The target was the ribosomal processing cysteine protease Prp from Bacillales.

Target sequence: MIAVEILYDGSNIKGFTVEGHAEYAQYGEDIVCSSVSILTIGTINSIIRMCKKEIKIEQDDGYIQVLLPKSIMKKDEAIILLTSMIYNLKDLEQNYPNNIQVLTK

Starting binder: QSSSSRFFSFFDERLERNFVRHNAALFGLSEDELREILEELRRRGYDFNSAADFAEFLEALLARIRARRAARQ

A model of the two together, with the target as the first chain:
Amino acid sequence: MIAVEILYDGSNIKGFTVEGHAEYAQYGEDIVCSSVSILTIGTINSIIRMCKKEIKIEQDDGYIQVLLPKSIMKKDEAIILLTSMIYNLKDLEQNYPNNIQVLTK
Amino acid sequence: QSSSSRFFSFFDERLERNFVRHNAALFGLSEDELREILEELRRRGYDFNSAADFAEFLEALLARIRARRAARQ
């Protein structure tokens, strides 16, 4: 199971973690793992390119943490894209409830 | 039948409909307006299977949204 946790500073999205995408399967056949990677990493890459600022990404075995600096947290583009990311991940969870869990406040 | 109606290769058709439903209001558009933008992008060859392609798609989508808002005034 993949766990995505959304991190908050007050009501603002501060970042997220992704855990447990190590596994279970056959890489290249795991549409859930692929979908999570595309949605999370693709969204962050878009924010980096549009905001022209570095975002802190901590990566370890089966774990990714993304933290936004406060200046990016408040930009409309970052808010819109992260909110869209969460909506899409929740839809993925609804269709694959045994393979992904999305934790929000 | 052709798969010309799909523009997210990693989504099934249900997930694609939900993208329009949930994101239209977020982007300040009707569902029909968002659907039209996505069709334009699909016709231009935006089809993605990677994080890099999705990032380019998001940039193109936001550019189209801005252009439509400017035309509507």

All structures and outcomes here were predicted rather than measured, and real binding may differ.

## Round 1: A52E

The first mutation, A52E, replaced an alanine in the binder's third helix that only grazed the target's R49. Predicted affinity increased, and the variant became the working design. The glutamate also made little contact, so the likely benefit was a negative charge near the positive arginine.

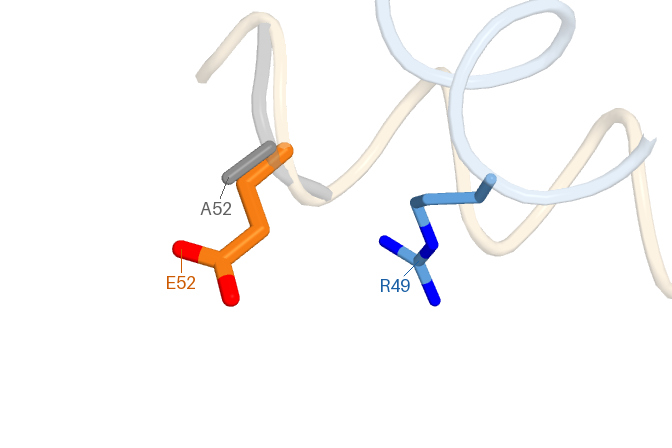
A52E beside target R49, with the old side chain gray, the new one orange and the target's residue blue. Only one of the repeated predictions is pictured each time, with dashes for its possible hydrogen bonds; the discussion ignores those that don't recur across predictions.

## Round 2: L26K

In the binder's first helix, L26K changed a leucine that rested against target I80, T83, S84 and Y87. Computed binding went down sharply, and the leucine stayed. The variant could not be placed reliably, perhaps because burying a charge against this partly hydrophobic patch was costly.

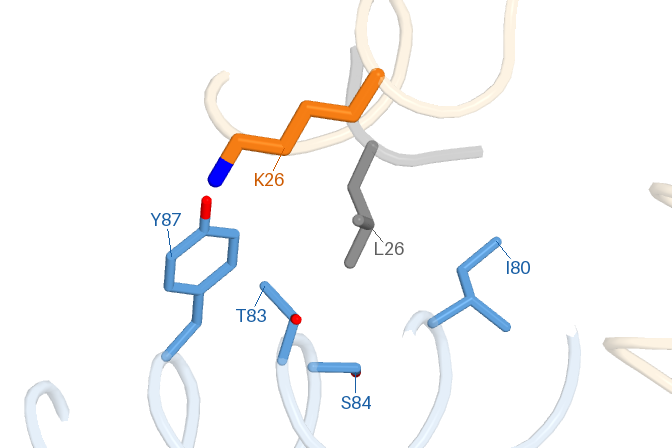
L26K overlaid on the earlier pose, with target I80, T83, S84 and Y87.

## Round 3: F7N

F7N removed a first-helix ring that lay on the target's S34 and I38. Predicted affinity hardly moved, and the mutation was not kept. Asparagine made no lasting contact, suggesting that this packing contributed little.

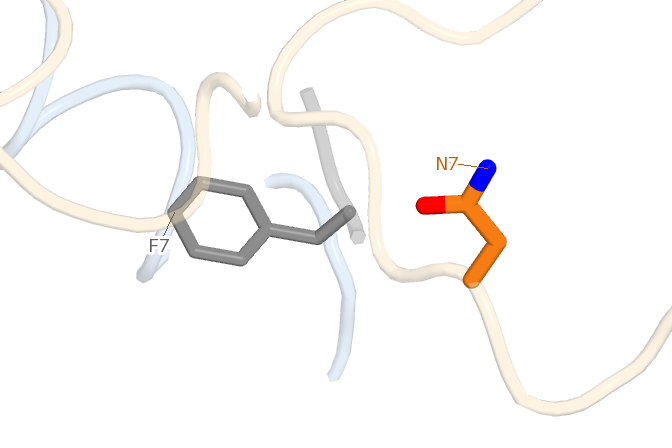
F7N, with the old binder overlaid on the new pose.

## Round 4: L26H + R69I

L26H + R69I altered the leucine on the target's I80 patch and a third-helix arginine with no regular target partner. The pair was computed to be strongly unfavorable and was dropped. No dependable binding arrangement emerged. A polar ring may have been a poor substitute for leucine, although neither mutation was tried alone.

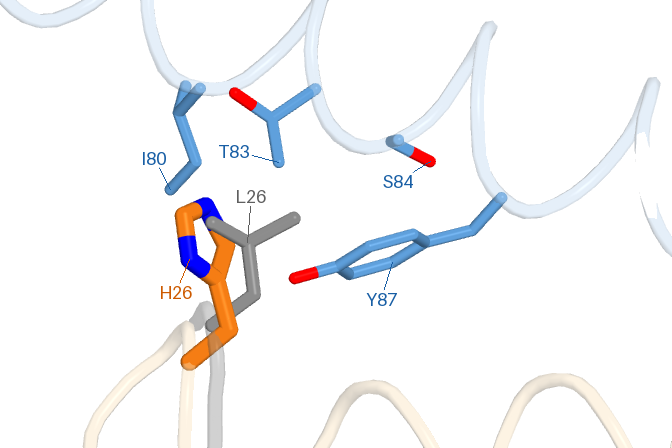
L26H overlaid on the earlier pose, with target I80, T83, S84 and Y87.

## Round 5: L26G

L26G deleted the side chain that met target I80, T83, S84 and Y87. The modelled interaction got much weaker, so the working design stood. The binder's placement became uncertain, plausibly because glycine offered nothing to pack with and tends to loosen helices.

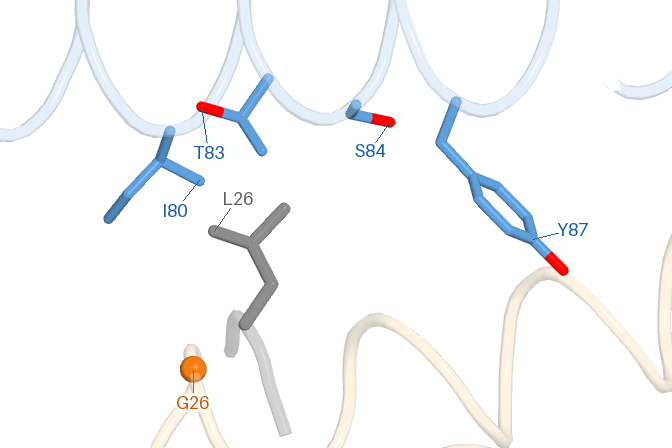
L26G with target I80, T83, S84 and Y87.

## Round 6: H22N + F48Y

Next came H22N + F48Y. The first-helix histidine had leaned on target Y87, while the loop phenylalanine brushed target I38. Computed binding went up, and both mutations were carried forward.

The asparagine lightly touched target Y87 and D91, and the tyrosine still brushed I38. Elsewhere, binder F8 and F10 gained packing on target I31 and L39, respectively. A smaller residue at 22 may have let the helix settle, but the gain belonged to the pair.

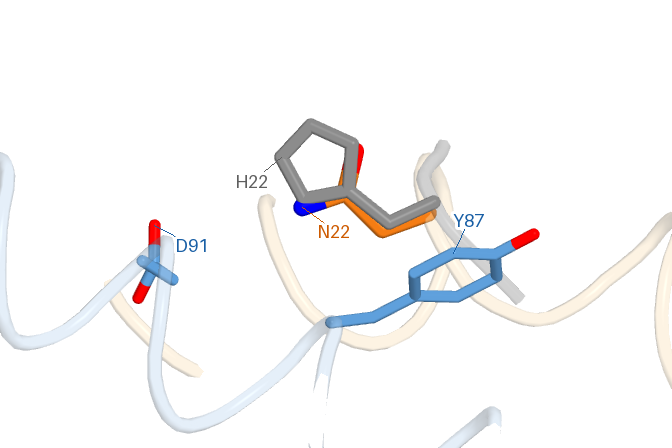
H22N with target Y87 and D91.

## Round 7: F54M

F54M replaced a third-helix ring seated on the target's I38, L39 and G42. Predicted affinity decreased steeply, and phenylalanine was retained. Methionine reached I38 and G42 but missed L39. Binder F8 and F10 also lost their recent packing, though other contacts formed. A flexible chain probably could not cover this surface as a broad ring did.

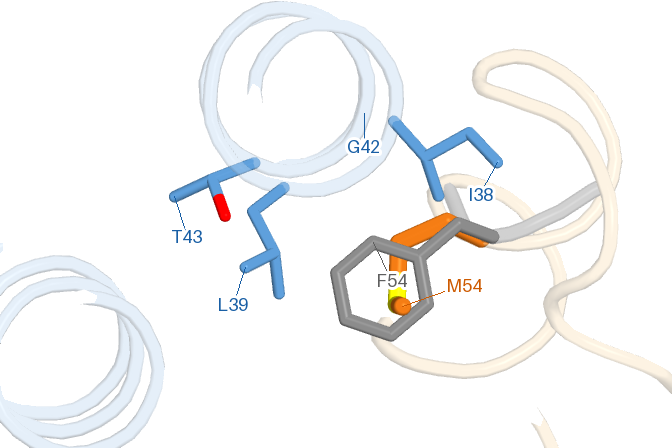
F54M with target I38, L39, G42 and T43.

## Round 8: N18K + L26V

In the first helix, N18K + L26V changed an asparagine hydrogen-bonded to target D91 and the leucine on the target's I80 patch. The modelled interaction got weaker, and neither mutation was kept. Lysine bonded to target N95 instead, while valine preserved the leucine's partners. Losing the D91 bond, shortening the hydrophobic side chain, or both could have been responsible.

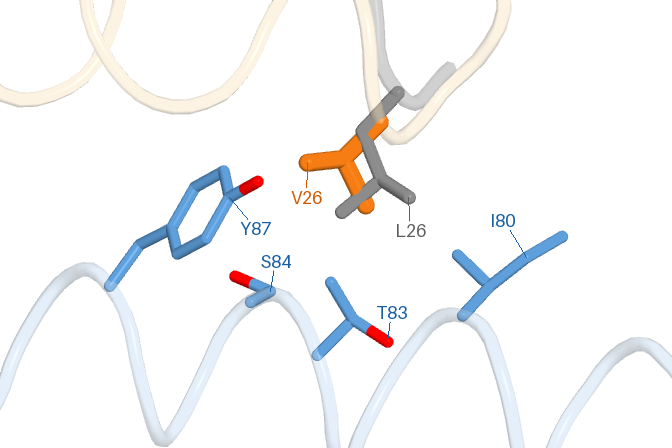
L26V with target I80, T83, S84 and Y87.

## Round 9: F54L

F54L put leucine in place of the ring covering target I38, L39 and G42. This was computed to be highly unfavorable and was set aside. The complex had no trustworthy geometry. Together with the methionine result, this suggested that the site needed phenylalanine's size and flatness as well as its hydrophobicity.

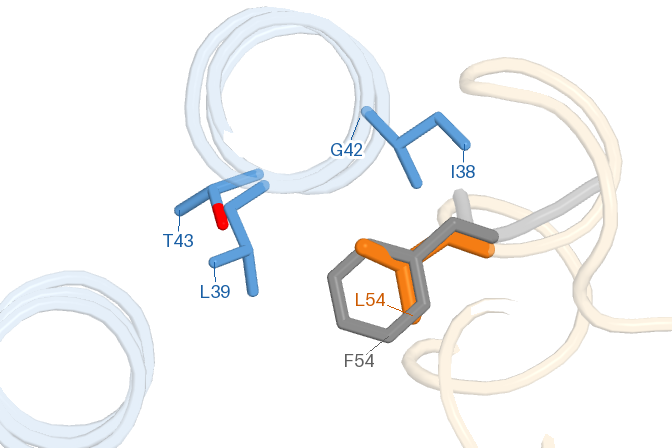
F54L with target I38, L39, G42 and T43.

## Round 10: L26A + E59L

L26A + E59L trimmed the leucine on the target's I80 patch and replaced a third-helix glutamate salt-bridged to target R49. Computed binding went far down, and the pair was discarded. Alanine merely grazed I80, while the new leucine lay against target S46 and R49 with no charge to offer. Both the lost packing and the lost bridge may have contributed.

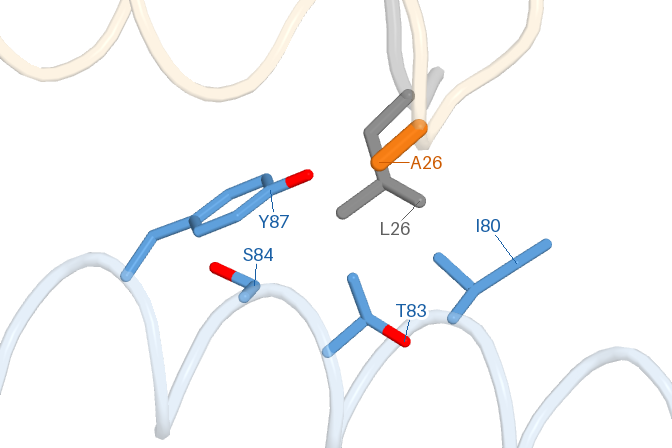
L26A with target I80, T83, S84 and Y87.

## Round 11: L62R

Farther along the third helix, L62R changed a leucine nestled against target M50 and L81. A large decrease in predicted affinity left the working design as it was. No reliable pose was found, possibly because arginine's charge was poorly accommodated beside these nonpolar residues.

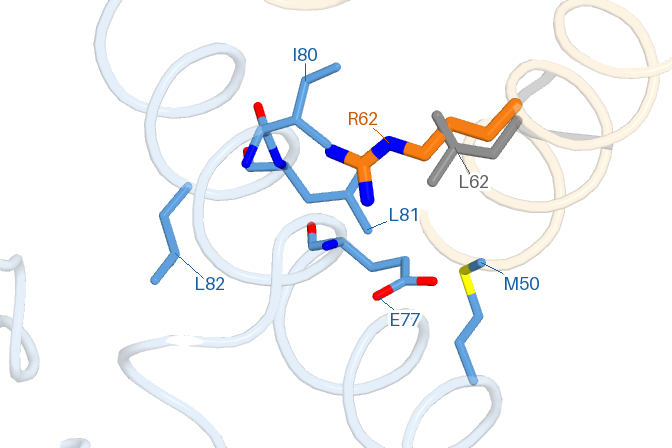
L62R overlaid on the earlier pose, with target M50, E77, I80, L81 and L82.

## Round 12: S50L

S50L enlarged a binder loop serine that just reached target I38. The mutation was computed to be unfavorable and was not adopted. Leucine found no steady partner, and binder L58 lost target T43, although packing appeared elsewhere. These mixed changes did not clearly explain the result.

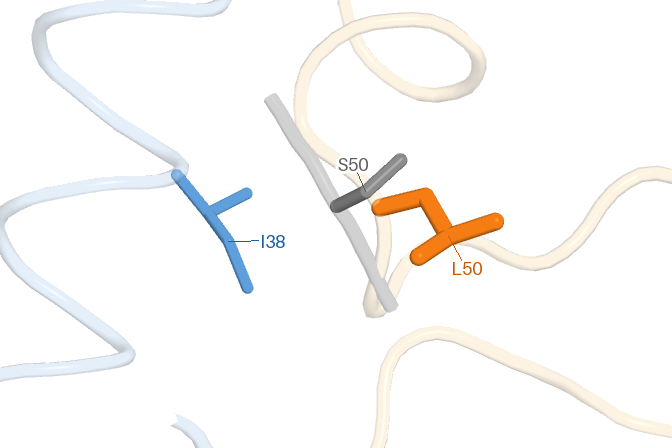
S50L with target I38.

## Round 13: R6M

R6M replaced a first-helix arginine lying against target Y27. Computed binding stayed about level, and arginine remained. Methionine made no consistent contact, and a salt bridge that binder E52 had by then formed with target R49 disappeared, as did binder F8's packing on target I31. None of these contacts seemed essential.

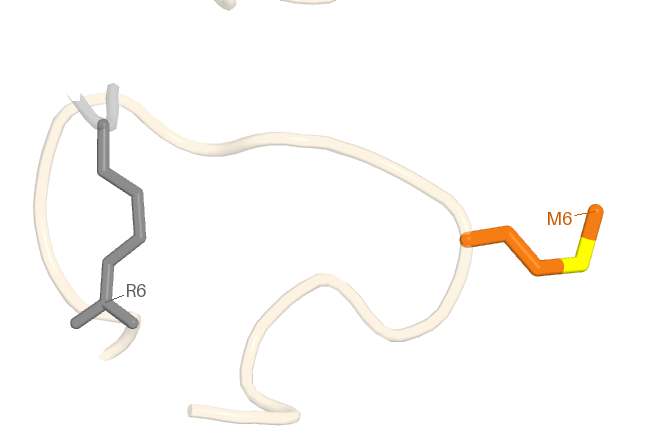
R6M, with the old binder overlaid on the new pose.

## Round 14: L58T

L58T shortened a third-helix leucine that sat against the target's T43, S46 and L81. The modelled interaction became far weaker, so leucine was kept. Threonine hydrogen-bonded to S46 but gave up the packing, and binder A55 lost target G42. The polar bond apparently could not repay the loss of a close hydrophobic fit.

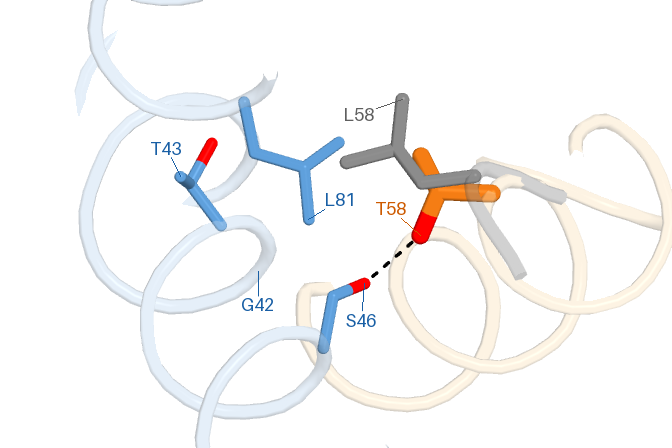
L58T with target G42, T43, S46 and L81.

## Round 15: R6S + N22H

R6S + N22H removed the arginine on target Y27 and restored histidine where asparagine skimmed target Y87 and D91. Predicted affinity decreased, and both mutations were left behind.

Serine had no stable partner, and histidine again leaned on Y87, while the packing gained by binder F8 and F10 in round 6 vanished. Since R6M had been neutral, histidine was the likelier cause, though serine could not be excluded.

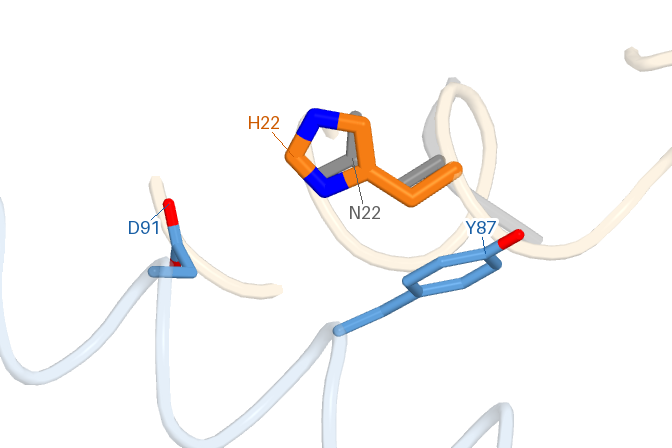
N22H with target Y87 and D91.

## Round 16: N22Y

N22Y exchanged that same asparagine, in light contact with target Y87 and D91, for a large ring. Computed binding went down greatly, and asparagine stayed. The variant's position on the target was unresolved, but the outcome fitted the idea that bulk here hindered the seating of the first helix.

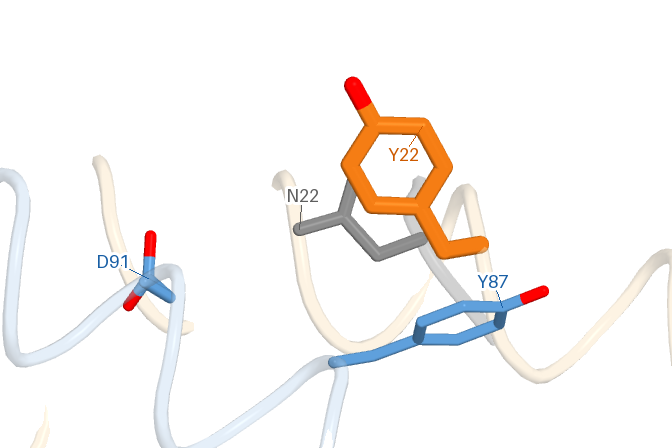
N22Y overlaid on the earlier pose, with target Y87 and D91.

## Round 17: L62Y

L62Y revisited the leucine against target M50 and L81. The modelled interaction got stronger, and tyrosine joined the working design. It kept M50, packed against target E77 and hydrogen-bonded to target D76. Binder F7 and F27 also gained packing, while binder L58 lost target L81. Tyrosine probably suited this boundary by offering a ring to the nonpolar surface and a hydroxyl to the acidic edge.

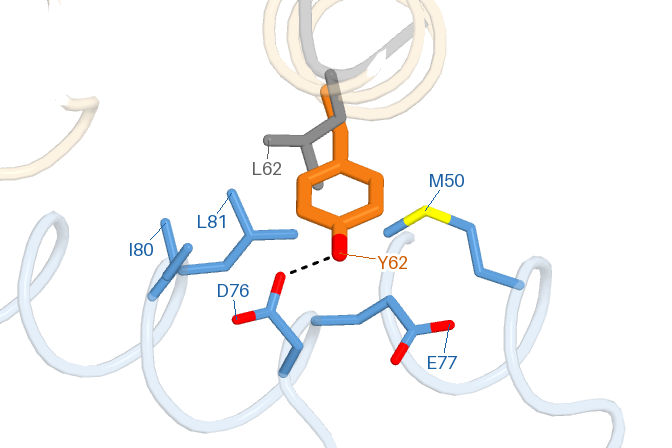
L62Y with target M50, D76, E77, I80 and L81.

## Round 18: S9P

S9P changed a first-helix serine with no persistent target contact. Predicted affinity was essentially unchanged, and serine was retained. Proline grazed target I38, and binder F7 lost target I31. Proline often disrupts helices, but this early stretch may have been forgiving.

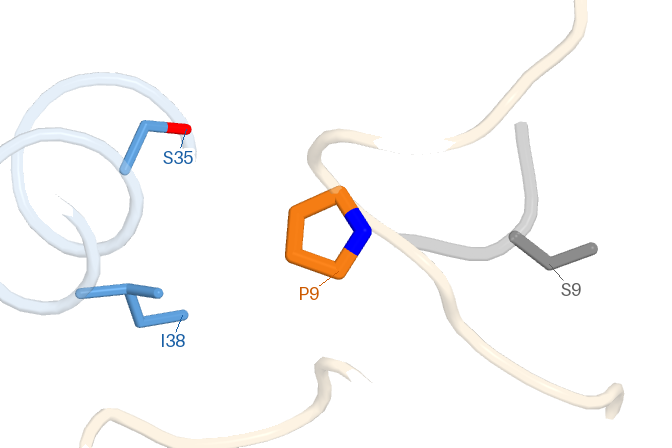
S9P with target S35 and I38, the old binder overlaid on the new pose.

## What the predictions favored

The best design carried H22N + F48Y + A52E + L62Y, and its predicted affinity was far above that of the starting binder.

Final binder: QSSSSRFFSFFDERLERNFVRNNAALFGLSEDELREILEELRRRGYDYNSAEDFAEFLEALYARIRARRAARQ

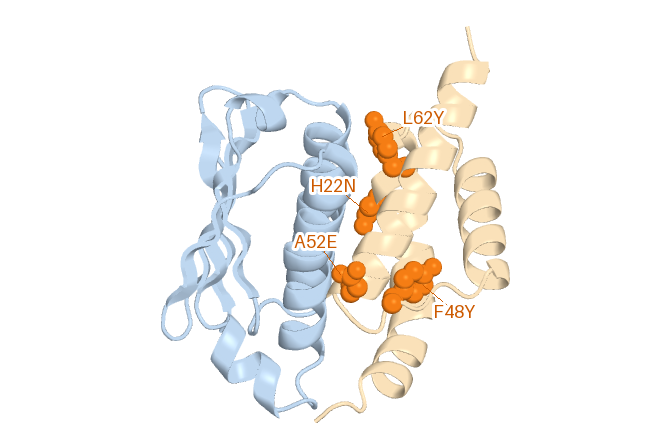
The final complex, with the target pale blue, the binder pale orange and side chains that differ from the start as orange spheres.

The predictions favored a hydrophobic core built from the binder's first and third helices: L26 on target I80, T83, S84 and Y87, the F54 ring over target I38, L39 and G42, and L58 against target T43 and S46. Every variant that altered these anchors lowered computed binding, even when the replacement was also hydrophobic.

Around that core, the favored design matched polar groups. Binder N18 hydrogen-bonded to target D91 and binder N23 to target S84 and N88, while binder E59 and R69 formed salt bridges with target R49 and D76, respectively, although none of these bonds was tested alone. Single mutations supported glutamate at binder position 52, near target R49, and tyrosine at 62, between target M50 and D76.

On the binder, the predictions argued against shrinking the anchors or making them polar, and against arginine at 62 or leucine at 50. At 22, they favored a small polar side chain such as asparagine over tyrosine, and probably over histidine too.